# Editing a nanobody against a PqqD family protein

The target was a PqqD family protein from an unclassified Anderseniella, or possibly one domain of it. Structures and outcomes alike came from computer prediction, and none was measured in an assay.

Target sequence: MSQQNIKSDSILIRTSQLPAAELGPDDTVLLDAERGVYYGLEGPARQIWEKLGEETTLDDICNSLIKEYDVERAQCESDTRAFLGELIENGLVKVR

Starting nanobody (VHH): QVQLQESGGGLVQAGGSLRLSCAASGRTSSLSLIGWFRQAPGKEREFVTAIRWSSGSTNYADSVKGRFTISRDNAKNTAYLQMNSLKPEDTAVYYCAGLERNPESMLLIFEYWGQGTQVTVSS

Here is the predicted structure of the unmutated complex.
Amino acid sequence: MSQQNIKSDSILIRTSQLPAAELGPDDTVLLDAERGVYYGLEGPARQIWEKLGEETTLDDICNSLIKEYDVERAQCESDTRAFLGELIENGLVKVR
Amino acid sequence: QVQLQESGGGLVQAGGSLRLSCAASGRTSSLSLIGWFRQAPGKEREFVTAIRWSSGSTNYADSVKGRFTISRDNAKNTAYLQMNSLKPEDTAVYYCAGLERNPESMLLIFEYWGQGTQVTVSS
Repeated sequence: MSQQNIKSDSILIRTSQLPAAELGPDDTVLLDAERGVYYGLEGPARQIWEKLGEETTLDDICNSLIKEYDVERAQCESDTRAFLGELIENGLVKVR
Repeated sequence: QVQLQESGGGLVQAGGSLRLSCAASGRTSSLSLIGWFRQAPGKEREFVTAIRWSSGSTNYADSVKGRFTISRDNAKNTAYLQMNSLKPEDTAVYYCAGLERNPESMLLIFEYWGQGTQVTVSS
């Protein structure tokens, strides 16, 4: 499957609100009942998912993450872009 | 690469207790989470609880908090679900599921599932 390039100012949002269970401060489990799939989100992925509850951008996500994690901005953008791509491929997030 | 086998299901009266086991075999060192899910007749499968393989951190669905406890025995590669104060609405097939760590992805899927064990709670 091909992946859309995500610009730093592209507007991103979840496609729907999935039921979620937190597994302590680091983990979240999501249920996509229509597809019968259970996703695990760990660490930074959980935080990114939370921010996607409202319209946001890659830039805003990375601004938030570098305040909490010891990571270079370029690495944060690369990892976040890759994760957002996975979410888009699975139909969990859309670009507006 | 990971096999999961549930046991311990059965018939129990409301207010009773039951303990389920989930024995893991194969490449169990790659597991990140072990979870329990259940499916009642005519309903969608739902999350019950999960435990992080390494740290022992746990979480529970609201409907079972205070009544169910998940635990793990690392030496036996087995997870347990202690179910107390059982109610008729807990009647379901209970599935053990495993989520494998994948360093190339932050979006992980429960890929390994047991065959299920029936729990029936009579009033």

Residues are numbered sequentially along each chain, not by an antibody scheme.

The starting design laid its CDR3 along a target strand, with backbone hydrogen bonds from binder L108 to target G40 and from binder F110 to target Y38. Binder L107 sat between that strand and a helix, beside M106, which rested on target A45 and F83. Framework residues F37, R45 and W113 gathered around target Y38, while CDR2 lay against target E22 and L23. Binder S32, R52 and R101 faced an acidic patch formed by target D27 and E42.

Each candidate was compared with the reference, the best design up to that point, beginning with the starting design.

## 1. L108K

Binder L108, in CDR3, paired its backbone with target G40 and leaned on target E42. The edit put a lysine next to that glutamate.

This candidate was expected to be a weaker binder than the reference and was dropped. No reliable pose emerged, so there was no evidence of a new salt bridge. Placing a charge so close to the paired strands may have cost more than the nearby acid could repay.

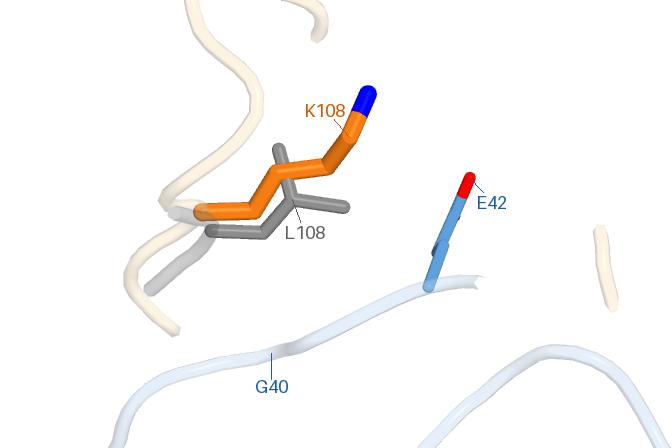
Binder edit L108K, with the old side chain in gray, the new one in orange, and target G40 and E42 in blue. Only one of the repeated predictions is pictured each time, with dashes for its possible hydrogen bonds; the text goes by what most predictions agree on, which may be fewer bonds.

## 2. L99F

Binder L99, near the start of CDR3, only grazed target G40 and E42. It was replaced by the larger, aromatic phenylalanine.

Expected affinity was about the same, and the reference stayed. F99 reached target Y38 and the pose shifted. Binder L107 gained backbone hydrogen bonds to target G40 and E86, but binder R45 lost its bond to target Y38 and binder R52 its salt bridge to target E42. These and other gains and losses appeared to cancel.

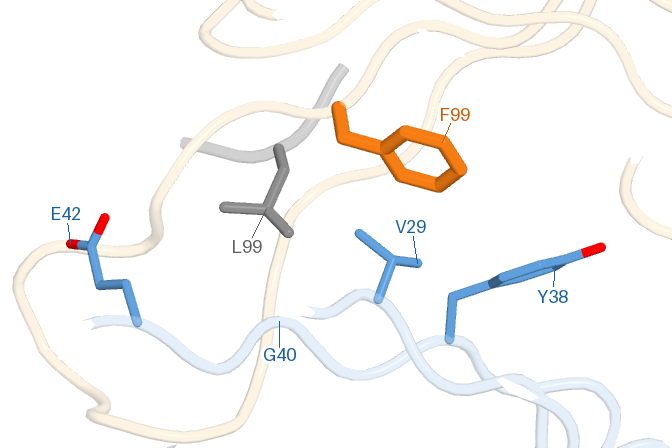
Binder edit L99F with target V29, Y38, G40 and E42.

## 3. L99A

The same leucine, with its marginal contact to target G40 and E42, was cut back to alanine.

The edit was expected to reduce affinity and was not kept. The complex could not be modelled with confidence. Since the leucine had hardly met the target, its bulk may have mattered more for supporting the shape of CDR3.

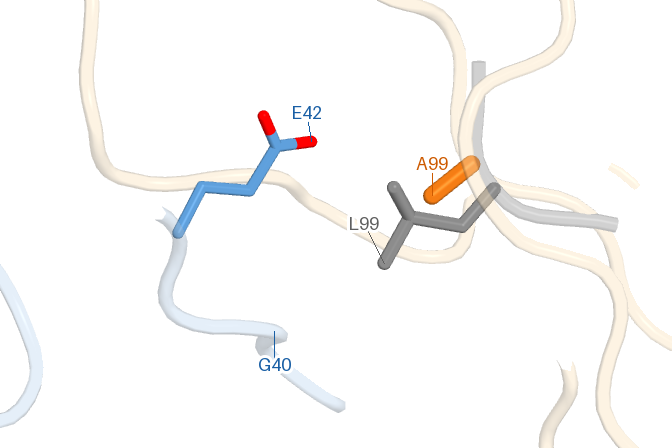
Binder edit L99A beside target G40 and E42.

## 4. R101E

In CDR3, binder R101 formed a salt bridge with target E42. Glutamate reversed its charge.

The candidate was expected to bind about as well as the reference, which was retained. E101 had no consistent contact with the target, while framework E44 came to rest on target A33. The salt bridge seemed dispensable here, perhaps because an ion pair open to water gives little net benefit.

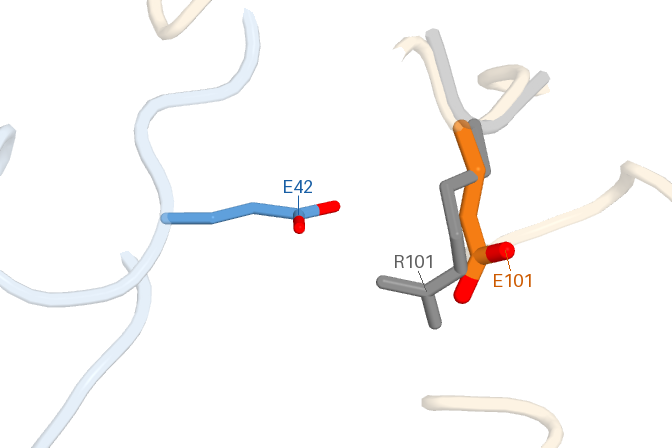
Binder edit R101E and target E42.

## 5. L99M

Methionine, flexible and similar in size to leucine, replaced binder L99 at the fringe of target G40 and E42.

No real change in affinity was expected, so leucine remained. M99 settled against target G40, and framework E44 touched target A33. Taken together, the variants suggested that position 99 needed a sizeable hydrophobic side chain but was indifferent to its exact shape.

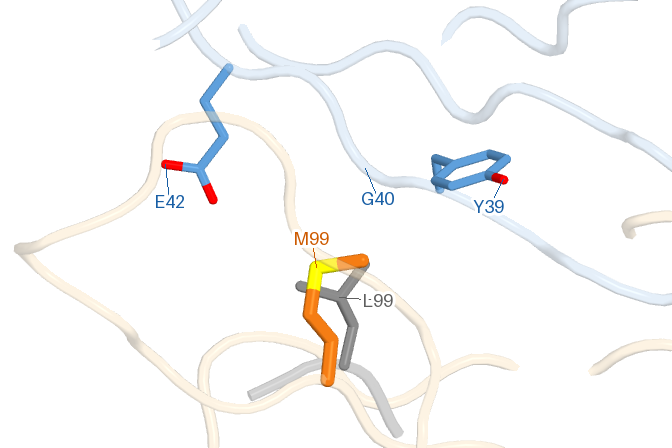
Binder edit L99M with target Y39, G40 and E42.

## 6. F110H

Binder F110, in CDR3, lay on target V29 and Y38 and shared a backbone hydrogen bond with the latter. Histidine offered a smaller, more polar ring.

A weaker binder was expected, and the edit was set aside. Its pose was too uncertain to assign contacts. The valine and tyrosine present a largely nonpolar surface, which probably suited a phenyl ring better than one whose nitrogens need hydrogen-bond partners.

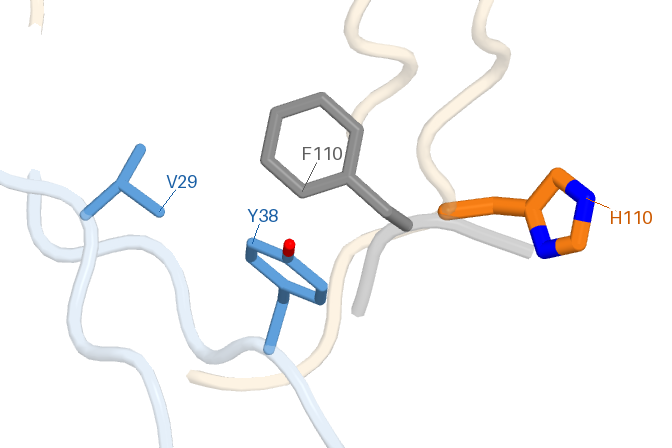
Binder edit F110H with target V29 and Y38.

## 7. L108V

This edit exchanged binder L108, which bonded to the backbone of target G40 and touched target E42, for the shorter, beta-branched valine.

It was expected to reduce affinity sharply and was discarded. No dependable placement of the binder was found. Hydrophobicity alone was evidently not enough: valine may have lacked the reach of leucine, or its branch may have crowded the paired backbones.

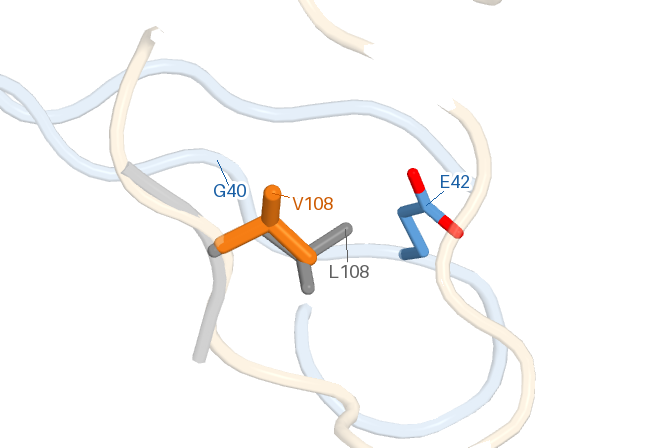
Binder edit L108V beside target G40 and E42.

## 8. S105V

Binder S105, in CDR3, made a hydrogen bond to E86 on a target helix. Valine replaced this small polar side chain with a branched nonpolar one.

The result was expected to be a weaker binder, leaving the reference unchanged. The prediction did not settle on a trustworthy pose. A plausible cause was that the target carboxylate lost a hydrogen-bond donor and faced methyl groups instead.

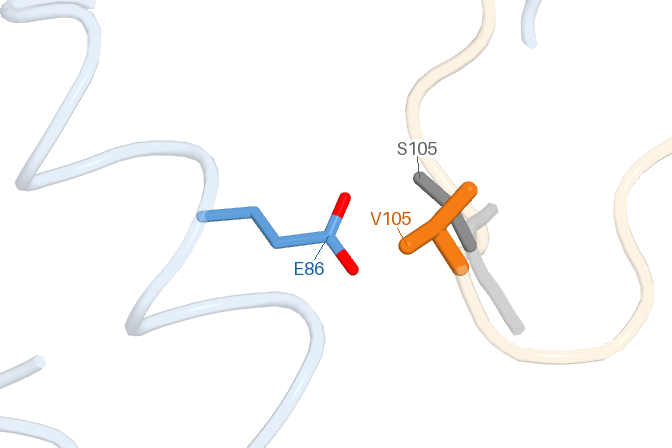
Binder edit S105V and target E86.

## 9. L107I

Binder L107, in CDR3, occupied a pocket lined by target Y39 on the strand, E86, L87 and N90 on the helix, and L92 just beyond. Isoleucine kept the volume and moved the branch toward the backbone.

Affinity was expected to fall, and the leucine was kept. The new contacts could not be established. With size and hydrophobicity essentially unchanged, the loss pointed to a pocket sensitive to shape.

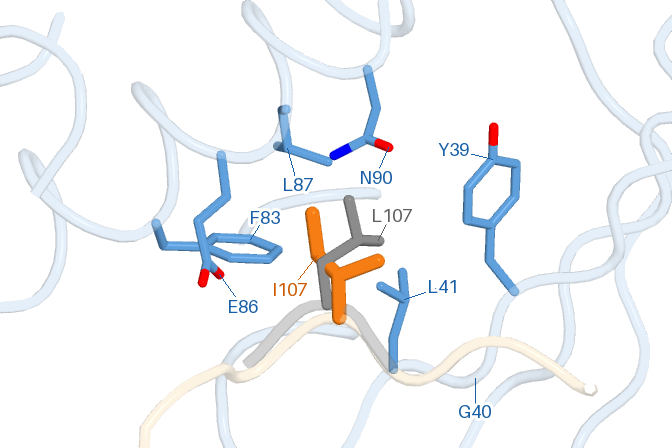
Binder edit L107I among target Y39, F83, E86, L87 and N90.

## 10. L107F

Phenylalanine was put in place of binder L107, bringing a larger, flat side chain to the pocket around target Y39, L87 and L92.

This candidate was expected to be a much weaker binder and went no further. It yielded no convincing pose. The rigid ring was probably too large for the space between strand and helix, in line with a close fit around leucine.

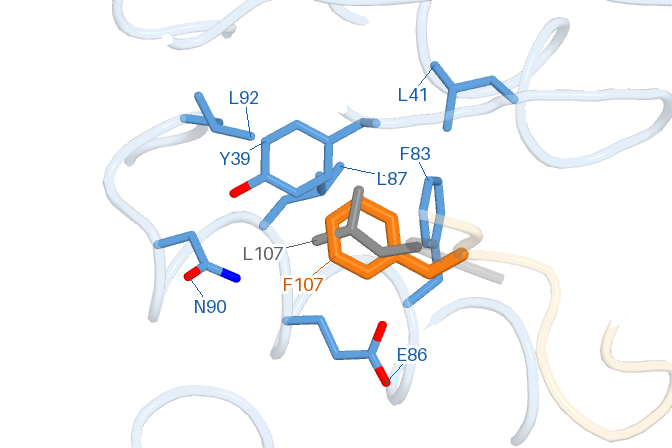
Binder edit L107F among target Y39, F83, E86, L87, N90 and L92.

## 11. S32F

In CDR1, binder S32 donated a hydrogen bond to target E42. The edit traded its hydroxyl for a phenyl ring.

S32F was expected to enhance affinity, and the candidate became the reference. F32 spread across target D27 and E42, while binder L108 gave up its contact with the latter. Acidic side chains have nonpolar stems, and covering these may have been worth more than a serine hydrogen bond that water could replace.

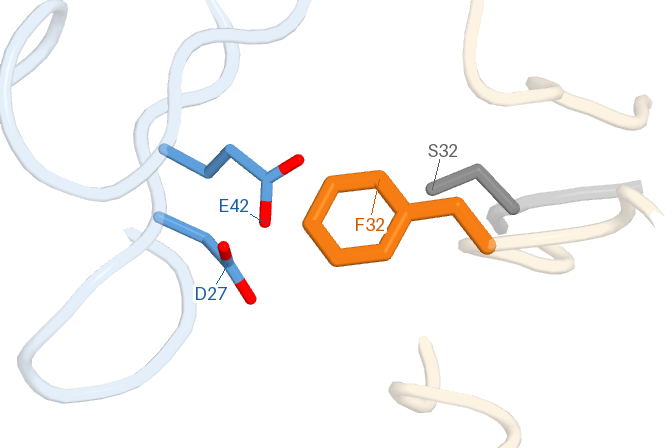
Binder edit S32F with target D27 and E42.

## 12. L107F

The phenylalanine edit was repeated on the reference carrying S32F. Here binder L107 touched target F83 as well as Y39, E86, L87, N90 and L92.

A large drop in affinity was again expected, so the edit was rejected. As before, the pose was unreliable. The change in CDR1 had apparently done nothing to make room for a ring in this pocket.

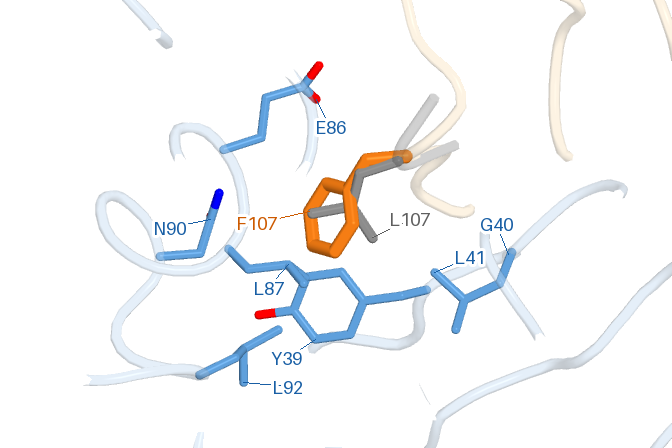
Binder edit L107F with target Y39, L41, E86, L87, N90 and L92.

## 13. L108R

In the current reference, binder L108 rested on target G40 and kept its backbone bond there. Arginine introduced a long, positively charged side chain.

The candidate was expected to bind more weakly and was not adopted. R108 preserved the backbone bond and formed a salt bridge with target E42, but binder M106 lost its backbone hydrogen bond to target E86. The new ion pair may have come at the price of disturbing the loop. With lysine and valine also unfavorable, leucine seemed to offer the most suitable mix of shape and neutrality.

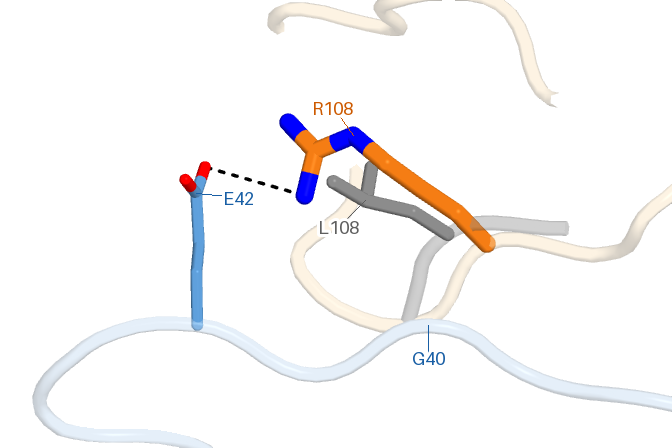
Binder edit L108R beside target G40 and E42.

## 14. R101Y

Binder R101, still paired with target E42, was changed to the neutral, aromatic tyrosine.

This edit was expected to reduce affinity, and arginine stayed. Y101 made only glancing contact with target E42. The missing salt bridge did not readily explain the result, because glutamate had been tolerated here. The ring may have fitted poorly, or the arginine may have mattered more once F32 was present.

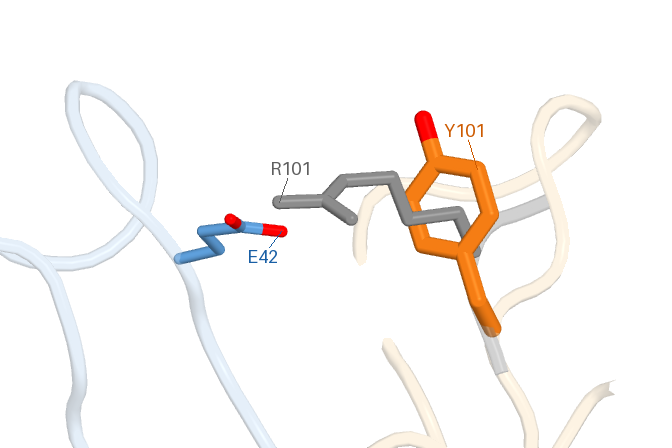
Binder edit R101Y and target E42.

## 15. R52K

In CDR2 of the reference, binder R52 formed salt bridges with target D26, D27 and E42. Lysine kept the positive charge on a smaller end group.

The candidate was expected to be a much stronger binder, and S32F+R52K became the reference. K52 lay against target D27 and kept a salt bridge only with that residue. The contacts alone did not explain so large a gain. One possibility was that the slimmer lysine fitted more easily beside binder F32, which used the same acidic patch.

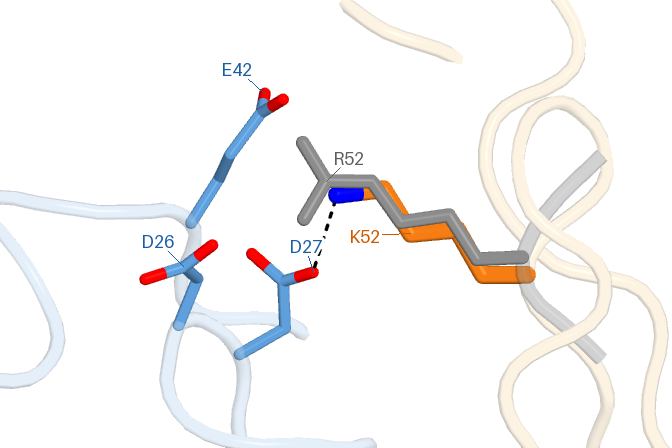
Binder edit R52K with target D26, D27 and E42.

## 16. S57N

Binder S57, also in CDR2, scarcely reached target L23 and G24. Asparagine lengthened the side chain while keeping it polar.

The edit was expected to enhance affinity and was carried forward, making S32F+R52K+S57N the reference. N57 pressed against target L23, which binder L33 and A50 no longer touched, and framework E44 lost its contact with target A33. The extra reach may have let CDR2 sit more comfortably on the target, though the exchange of contacts left the cause uncertain.

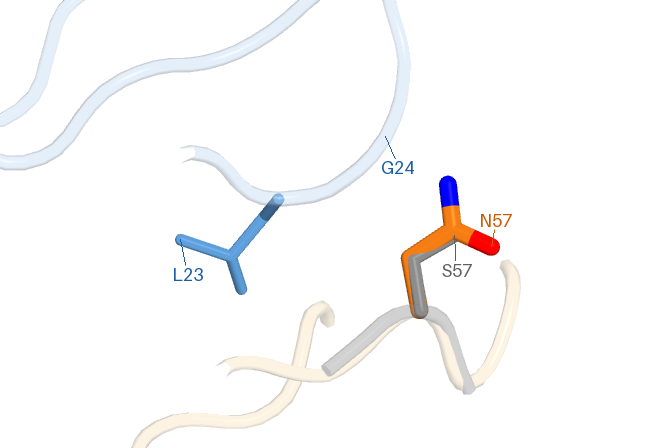
Binder edit S57N with target L23 and G24.

## 17. K52H

Binder K52 lay along target D27 and paired with its charge. It was replaced by histidine, which is shorter and mostly uncharged at neutral pH.

Weaker binding was expected, so the reference stood. H52 still touched target D27 but made no salt bridge. Nearby, binder L33 regained target L23, binder N59 lost it, and binder N57 reached target G24. The loss of the charge pair was the likeliest cause.

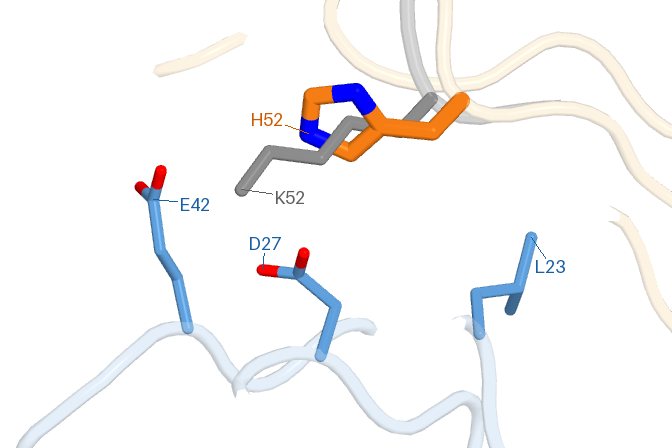
Binder edit K52H with target L23, D27 and E42.

## The final design

The best design was S32F+R52K+S57N, which was expected to be a much stronger binder than the start and had a confidently predicted interface. Its edits all lay in CDR1 and CDR2.

Final sequence: QVQLQESGGGLVQAGGSLRLSCAASGRTSSLFLIGWFRQAPGKEREFVTAIKWSSGNTNYADSVKGRFTISRDNAKNTAYLQMNSLKPEDTAVYYCAGLERNPESMLLIFEYWGQGTQVTVSS

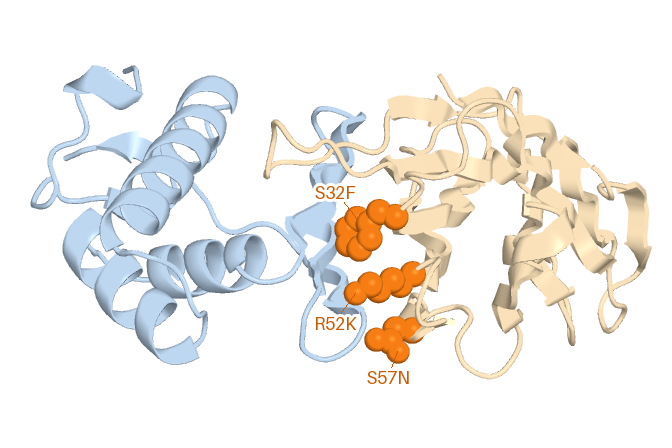
The whole final complex, with the target in pale blue, the binder in pale orange and the side chains that differ from the start as orange spheres.

## What this target wants from a binder

The predictions favored a CDR3 that paired its backbone with target Y38 and G40 and presented closely fitting side chains. That meant leucine at binder position 107 for the pocket between strand and helix, leucine at 108, phenylalanine at 110 over target V29 and Y38, and a small hydrogen-bond donor at 105 for target E86. Binder position 99 needed hydrophobic bulk, with leucine, methionine and phenylalanine serving about equally. Binder M106 and the framework residues around target Y38 also remained in the interface, but were never edited.

Around the target's acidic patch and L23, the predictions favored an aromatic ring at binder position 32, lysine at 52 facing target D27, and asparagine at 57. Each was judged with the earlier accepted edits in place, so the later gains may depend on them.

The predictions argued against beta-branching at binder positions 105, 107 and 108, a ring at 107 or 101, a positive charge at 108, alanine at 99, and histidine in place of F110 or K52. Salt bridges to target E42 were a poor guide to expected affinity, and the predictions favored side-chain fit over additional charge pairs.